Mutating a nanobody against a DUF3990 domain-containing protein

The target was a DUF3990 domain-containing protein from Bacteroidales.

Target sequence: MIRLYHGSNMAIEQIDLSRSKRGKDFGQGFYLNANPDQAMEMAIRTARFMNEGQPPLSCFDFDETKADKARLHIKVFTDYSEEWAEFVVMNRKNASDIPAHSYDIVIGPIADDTVGVQIRRYMMGYLSAAALVEELKFKGNHAVQYFFGTHRAIEILKHIEL

Starting nanobody, numbered sequentially along the chain: EVQLLESGGGLVQAGDSLRLSCAASGRTSSIQAYGWFRQAPGKEREFVAAIRTDDGSTYYADSVKGRFTISRDNAKNTVYLQMNSLKPEDTAIYYCAANTNPGILSALIKGAYDYWGQGTQVTVSS

This is the structural model for those sequences.
Amino acid sequence: MIRLYHGSNMAIEQIDLSRSKRGKDFGQGFYLNANPDQAMEMAIRTARFMNEGQPPLSCFDFDETKADKARLHIKVFTDYSEEWAEFVVMNRKNASDIPAHSYDIVIGPIADDTVGVQIRRYMMGYLSAAALVEELKFKGNHAVQYFFGTHRAIEILKHIEL
Amino acid sequence: EVQLLESGGGLVQAGDSLRLSCAASGRTSSIQAYGWFRQAPGKEREFVAAIRTDDGSTYYADSVKGRFTISRDNAKNTVYLQMNSLKPEDTAIYYCAANTNPGILSALIKGAYDYWGQGTQVTVSS
């Protein structure tokens, strides 16, 4: 079991997949981070919403064994790769409400601002896939994101009161 | 802090065996998994094998399954990679890594590893 965090400008009472934005790295869905410092940093940036000055940090337990027993489709990217880059590009280009993939859960490296710039250059034809991956492995922060894209995936998460 | 030091690399012939060692020191009690990764010339660093510290569960990349064995000596804080039936495509720099992040799948993810050794060269001639 792994503890995952969501930092935002609002405390999360219930996860609503219909409110998530399109064109994100792994698609429209709910994104969590195993690093509480990175999640807290995001929450602090949006903490103006909180009356007490405490950032809204939501905490969830993810039972990987339960997800496997439920036969959820889980994609794990072990690192930045051409496959990862093509997957991210596919999802970022998807302007429709129809998911570009059928995974319930996707786990892999994050596309932060630095990585996002290189991905955009690749999409515009300025970098080959191999060159992009080389740049990402050199410059990437190696943070990991957990994507939950279906109601079945959300049902595995247990909200934890802090 | 955790420090990792690999040893045991070298030049061998195809079909030979080689054992890599990784000595861990420092605050090792927080480590949830040890892993071996490798980087061949001109290629991405890739997952090879991992072992969890809580139950000793092991994981292998498909390319090495049945040939490589990861193991751990808790008393010596040492992780081993026994490499049998070596092939020229196994030629790479091999890195030991340690992961303090919880979760089963985190053992497979390079980005979940907090500490890295300097690497040891393995060269397999045909």

All structures and effects on binding described here were computed, and none was tested experimentally.

Trial 1. Leu105Val changed a residue in the binder's CDR3 loop that lay against target Glu64, Val76 and Ile107 and hydrogen-bonded to Glu64 through its backbone. The prediction was a loss of affinity against the starting design, which remained the reference. The variant could not be placed reliably, perhaps because valine is too short to reach this largely hydrophobic patch.

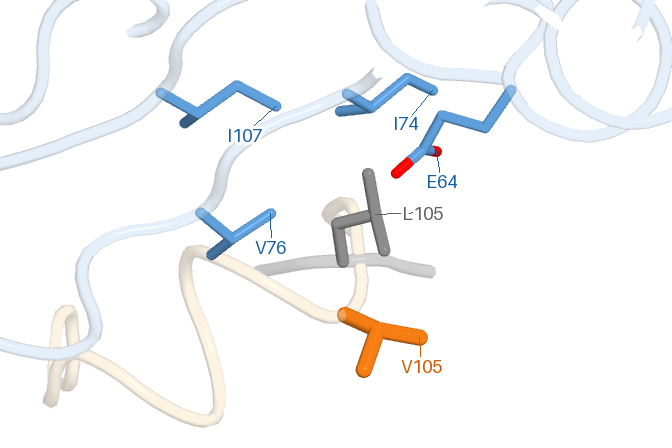
Leu105Val overlaid on the reference pose near target Glu64, Val76 and Ile107, with the old side chain gray, the new one orange and target residues blue. Each close-up shows one of several predicted models, with close polar atoms joined by dashes; the text counts only contacts that most of the models share.

Trial 2. Leu105Asn + Ser106Tyr + Ala112Thr changed the same leucine, a serine grazing target Glu64 and Tyr146, and an alanine grazing target Val144. Modelling suggested poorer binding. No dependable pose emerged; a polar amide on the hydrophobic patch was a plausible cause, though not an isolated one.

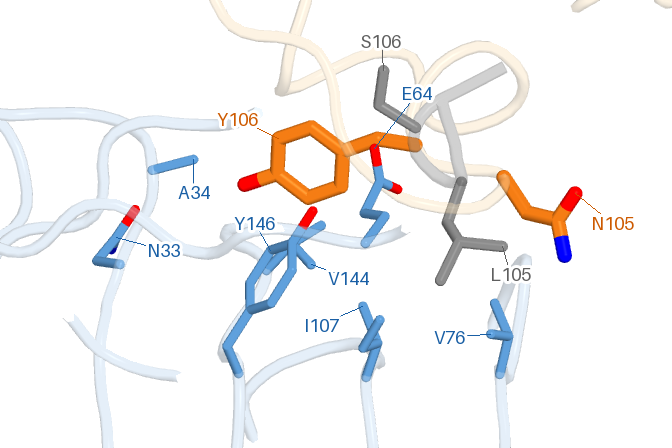
Leu105Asn and Ser106Tyr with target Glu64, Val76, Ile107 and Tyr146.

Trial 3. Ile104Val + Ser106Gly + Leu108Met altered an isoleucine that touched and backbone-bonded to target Glu64, the neighboring Ser106, and a leucine that brushed target Thr78. Predicted binding remained comparable, and the reference stayed. Val104 kept the Glu64 contacts, while binder Asn101 gained contact with target Ile2 and hydrogen bonds to the backbones of Arg3 and Ala34. These side chains seemed to tolerate modest changes.

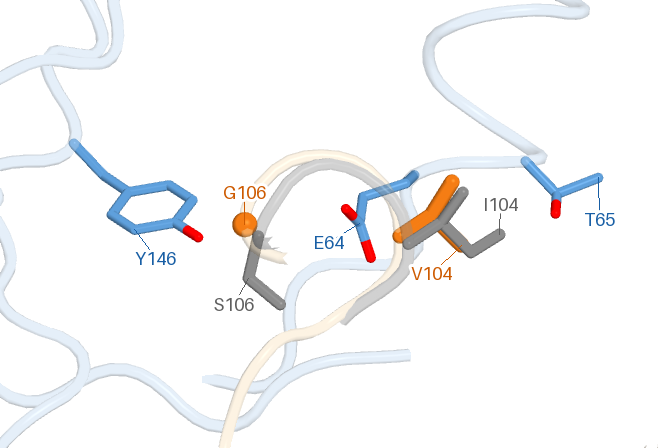
Ile104Val and Ser106Gly with target Glu64, Thr65 and Tyr146.

Trial 4. Ala112Leu enlarged the CDR3 alanine that only just reached target Val144. The variant was predicted to bind better, and it became the reference. Leu112 rested against Val144, and binder Leu105 picked up target Ile74. The longer side chain probably buried hydrophobic surface that alanine had left exposed.

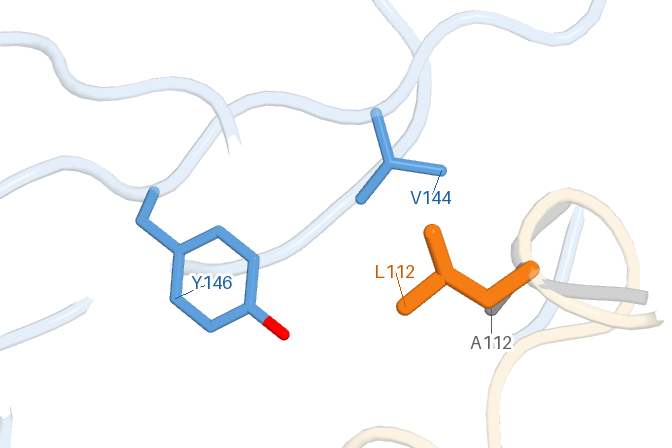
Ala112Leu with target Val144 and Tyr146.

Trial 5. Leu105Tyr + Ser106Thr replaced the leucine, now touching target Glu64, Ile74, Val76 and Ile107, and the lightly engaged serine beside it. The pair was predicted to disfavor binding. Tyr105 kept the leucine's contacts and added a hydrogen bond to target Asp68, so the contacts did not explain the loss. Stripping water from the hydroxyl may have been costly, or Thr106 may have been responsible.

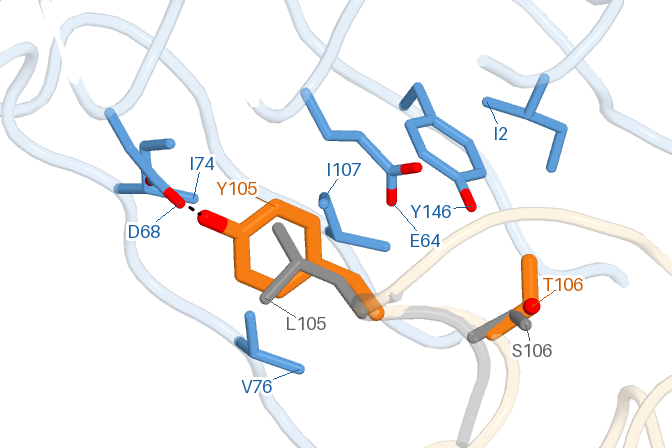
Leu105Tyr and Ser106Thr with target Glu64, Asp68, Ile74, Val76 and Ile107.

Trial 6. Lys110Ala + Gly111Ile changed a lysine that was salt-bridged to target Asp79 and backbone-bonded to Thr78, and a glycine that skimmed target Thr78, His142 and Val144. Computed affinity went up sharply, and both mutations entered the reference. Ile111 nestled against target Tyr80, Pro109, His142 and Val144. Ala110 kept the backbone bond and still touched Asp79, which now formed a salt bridge with binder framework residue Arg45. Filling the space beside the glycine was the likeliest source of the gain, although neither mutation was tested alone.

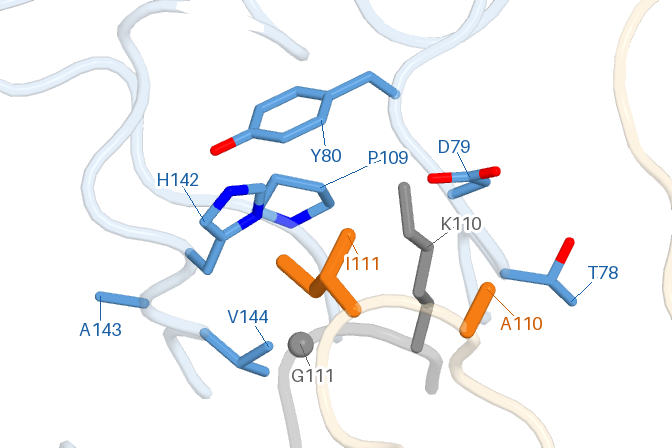
Lys110Ala and Gly111Ile with target Thr78, Asp79, Tyr80, Pro109, His142 and Val144.

Trial 7. Ile109Leu moved a branch in the binder side chain lying on target Val76 and Val144. The expected result was a large loss of affinity. Leu109 kept those partners and added target Ile107 and Gly108, so the contacts gave no clear explanation. Isoleucine's branch near the backbone may have suited the site or the loop's shape better.

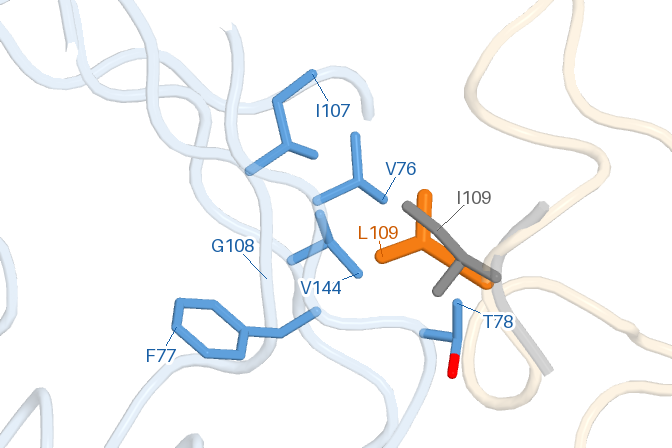
Ile109Leu with target Val76, Ile107, Gly108 and Val144.

Trial 8. Gly103Asn added a side chain where the binder passed lightly over target Ile2 and Glu64. The calculation suggested much poorer binding. Asn103 hydrogen-bonded to target Tyr146, but binder Ile104 and Leu105 lost their backbone bonds to Glu64, and Leu105 left target Val76. Glycine probably allowed the loop conformation on which those contacts depended.

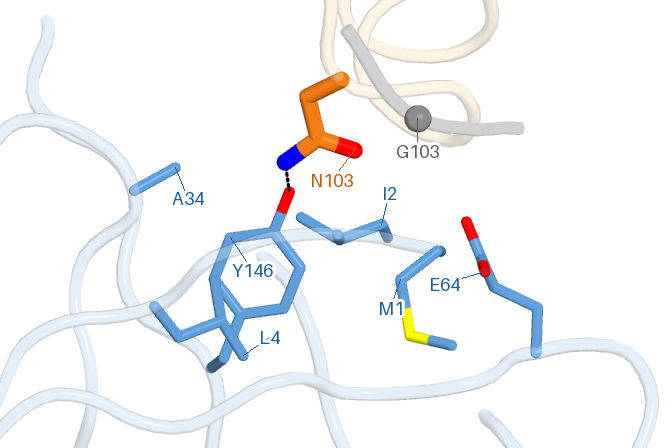
Gly103Asn with target Ile2, Glu64 and Tyr146.

Trial 9. Ile104Phe + Ile111Lys + Leu112Phe replaced the binder residues resting on target Glu64, on the surface around Pro109, and on Val144, respectively. Predicted binding deteriorated severely. There was no trustworthy pose to inspect. A charge in the mostly nonpolar site of Ile111 was one suspect, and crowding by the new rings another.

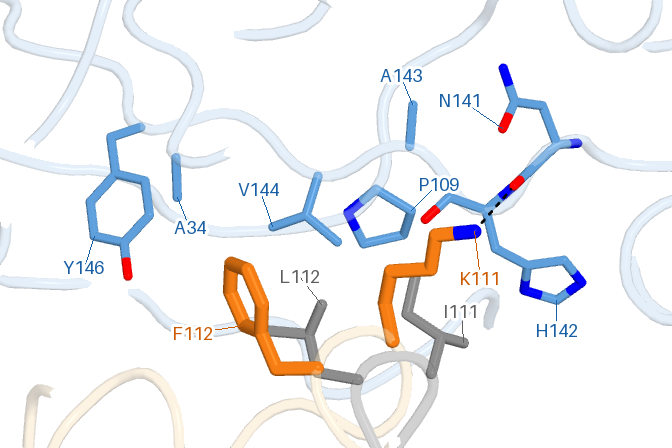
Ile111Lys and Leu112Phe with target Pro109, His142, Val144 and Tyr146.

Trial 10. Leu105Glu + Ile111Ser changed the side chains covering the target's Val76 and Pro109 patches. The variant was expected to bind far worse. Its placement was uncertain. Both mutations would remove hydrophobic packing, and Glu105 would also bring a negative charge near target Glu64.

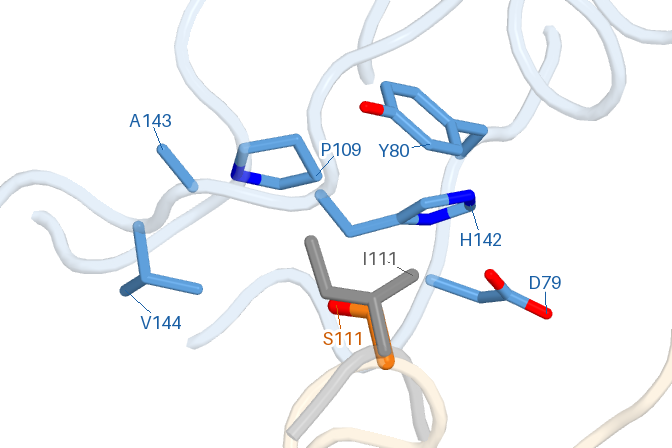
Ile111Ser overlaid on the reference pose near target Tyr80, Pro109, His142 and Val144.

Trial 11. Ile31Val shortened a CDR1 residue with no lasting target contact. It was binding-neutral in the prediction and was not kept. Val31 also stayed clear of the target, which presumably explained the indifference.

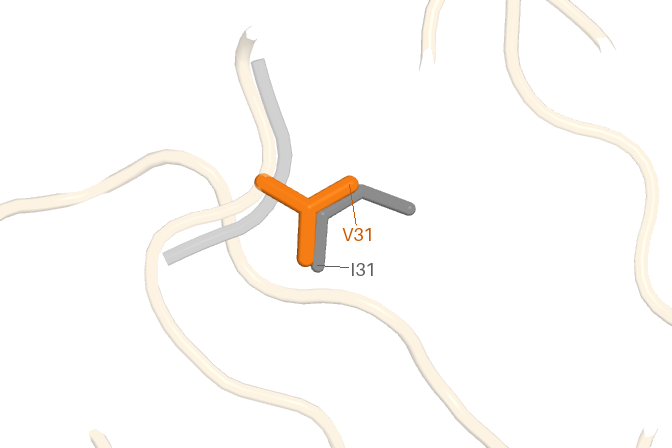
Ile31Val, with no target residue near enough to draw.

Trial 12. Pro102Trp + Ile104Asn + Leu105His changed a proline that brushed target Ile2 and the two binder residues backbone-bonded to target Glu64. Expected affinity went down steeply. No reliable complex was obtained. Replacing the rigid proline could have reshaped the loop, while the polar substitutions could have weakened its packing.

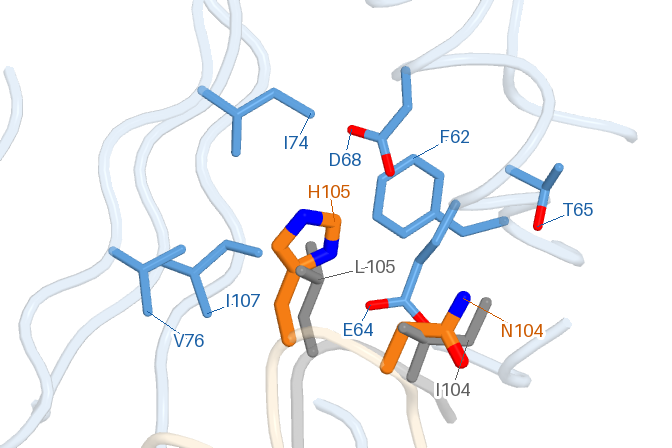
Ile104Asn and Leu105His with target Glu64, Ile74, Val76 and Ile107.

Trial 13. Leu105Asp + Leu112Pro replaced the leucine on target Glu64, Val76 and Ile107 and the one on target Val144. This was predicted to cost a great deal of affinity. The model found no convincing arrangement. Aspartate could have repelled Glu64, and proline could have distorted the binder's backbone.

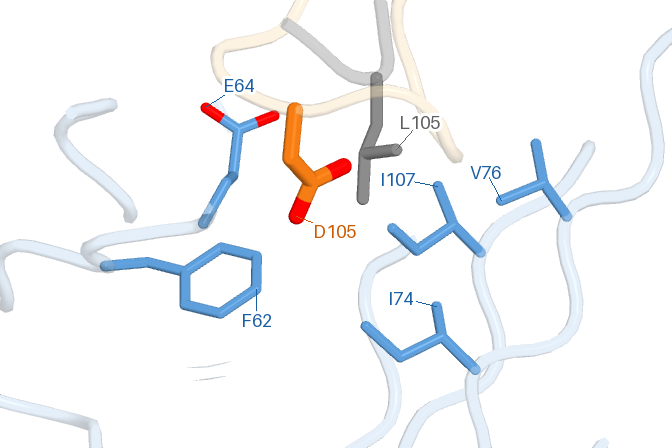
Leu105Asp overlaid on the reference pose near target Glu64, Val76 and Ile107.

Trial 14. Gly56Asp + Thr100Arg + Leu105Phe changed a CDR2 and a CDR3 residue, neither in steady contact with the target, along with the leucine on the Val76 patch. Modelling suggested better binding, and all three were carried into the reference. Phe105 kept the leucine's contacts and extended to target Phe62 and Ile74, while binder Ile109 gained target Thr78. Asp56 and Arg100 stayed off the interface, so broader coverage by the nonpolar ring was the likely, though unisolated, reason.

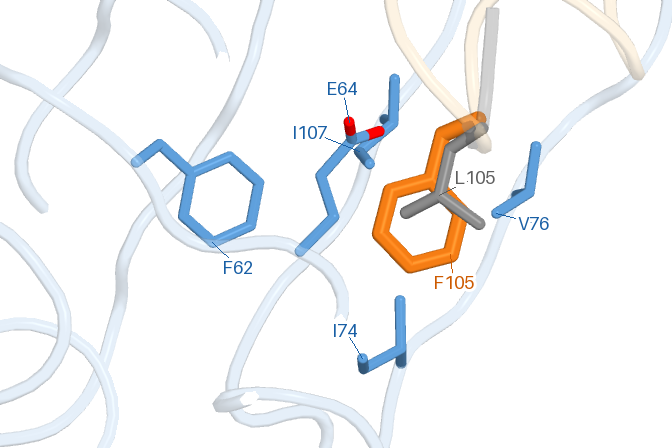
Leu105Phe with target Phe62, Glu64, Ile74, Val76 and Ile107.

Trial 15. Phe105Asn exchanged the ring spanning target Phe62, Glu64, Ile74, Val76 and Ile107 for a small amide. Computed binding deteriorated. Asn105 added a hydrogen bond to Glu64 and kept the backbone bond, but its packing shrank to Ile107. The new bond apparently could not repay the lost hydrophobic contact.

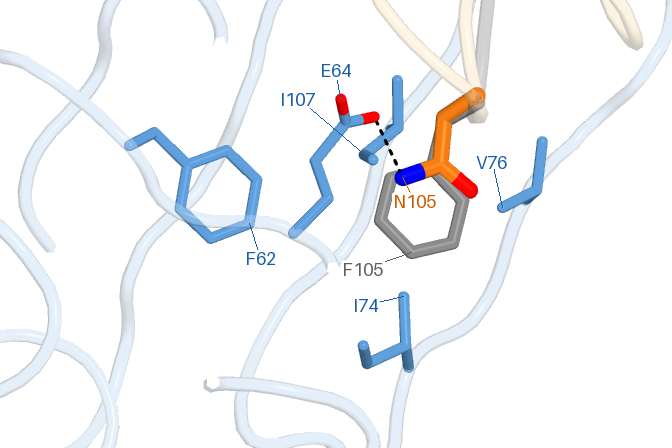
Phe105Asn with target Phe62, Glu64, Ile74, Val76 and Ile107.

Trial 16. Phe105Trp + Ala110Tyr + Ile111Tyr enlarged that ring, the alanine on target Asp79 and the isoleucine on the Pro109 patch. The variant was predicted to bind much worse. Trp105 and Tyr110 retained their predecessors' contacts, whereas Tyr111 traded target Tyr80 for Asp79 and hydrogen-bonded to the backbone of Ala143. Binder framework residue Glu44 lost its contacts with target Ser81 and Glu82 and formed a salt bridge with Lys137. The combined bulk may have shifted the binder.

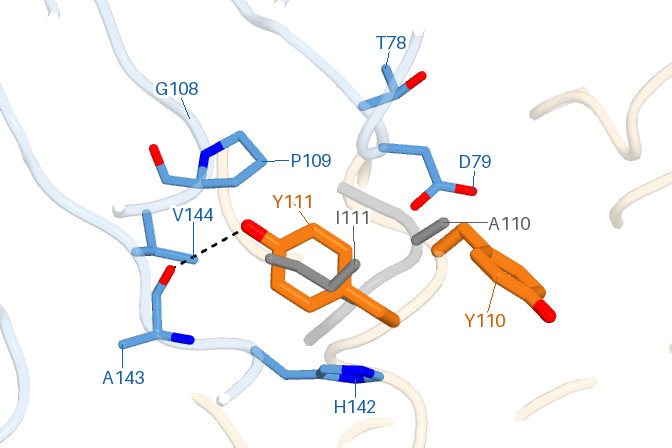
Ala110Tyr and Ile111Tyr with target Thr78, Asp79, Pro109, His142, Ala143 and Val144.

Trial 17. Ala110Met lengthened the residue that touched target Asp79 and was backbone-bonded to Thr78. It was predicted to disfavor binding. Met110 kept both interactions, but binder Glu44 again lost target Ser81 and Glu82. A long side chain here may have disturbed the seating of the framework.

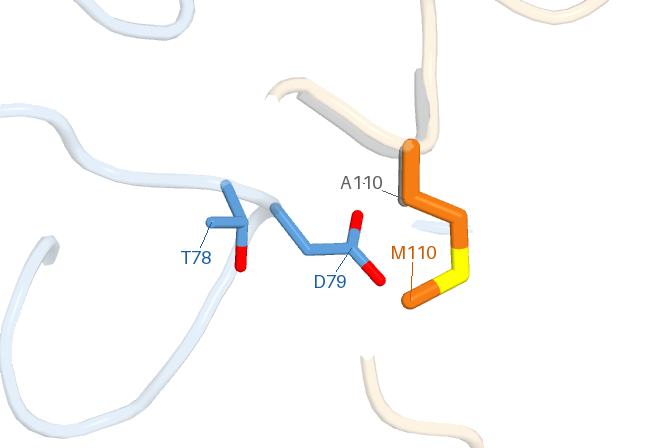
Ala110Met with target Thr78 and Asp79.

Trial 18. Ile109Asn swapped the binder side chain on target Val76, Thr78 and Val144 for a polar one of similar size. Predicted affinity went down sharply. The variant had no reliable pose, probably because an amide was poorly suited to lying between valines.

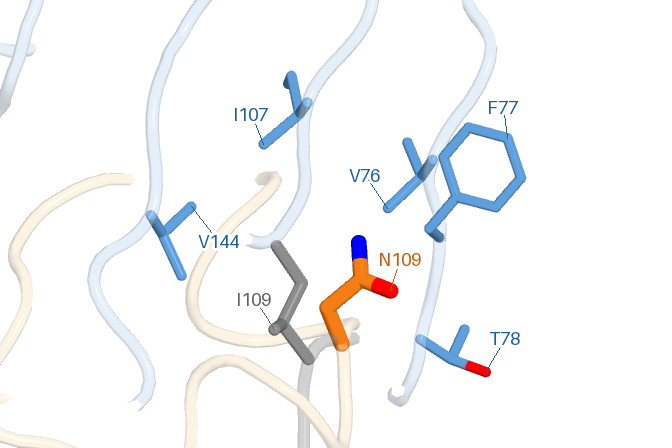
Ile109Asn with target Val76, Thr78 and Val144.

The best design was that of trial 14, carrying Gly56Asp + Thr100Arg + Leu105Phe + Lys110Ala + Gly111Ile + Ala112Leu. It had a confidently modelled interface and was predicted to bind far better than the start.

Final sequence: EVQLLESGGGLVQAGDSLRLSCAASGRTSSIQAYGWFRQAPGKEREFVAAIRTDDDSTYYADSVKGRFTISRDNAKNTVYLQMNSLKPEDTAIYYCAANRNPGIFSALIAILYDYWGQGTQVTVSS

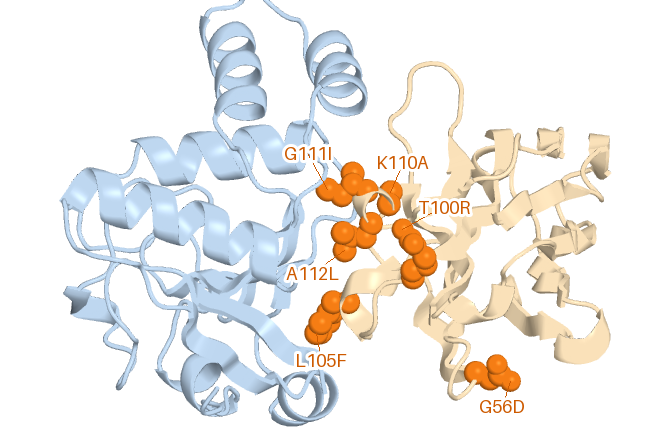
The final complex, with the target pale blue, the binder pale orange and the side chains that differ from the start as orange spheres.

For this target, the predictions favored a CDR3 that combined well-fitted hydrophobic side chains with backbone hydrogen bonds. The preferred binder had phenylalanine at 105 over target Phe62, Ile74, Val76 and Ile107, isoleucine at 109 between Val76 and Val144, isoleucine at 111 against Tyr80, Pro109, His142 and Val144, and leucine at 112 on Val144. Glycine at binder position 103 appeared to preserve the backbone bonds from 104 and 105 to target Glu64, and a small alanine sufficed at 110, whose backbone bonded to target Thr78. Framework Arg45 supplied the salt bridge to target Asp79.

The predictions argued against small, polar or charged residues at binder positions 105, 109 and 111, and against bulk at 103 or 110, although several of these changes were seen only in combination. Shape seemed to matter too, since even leucine fared poorly at 109. An added hydrogen bond was no guarantee of better predicted binding, particularly when it came at the expense of packing or backbone contacts.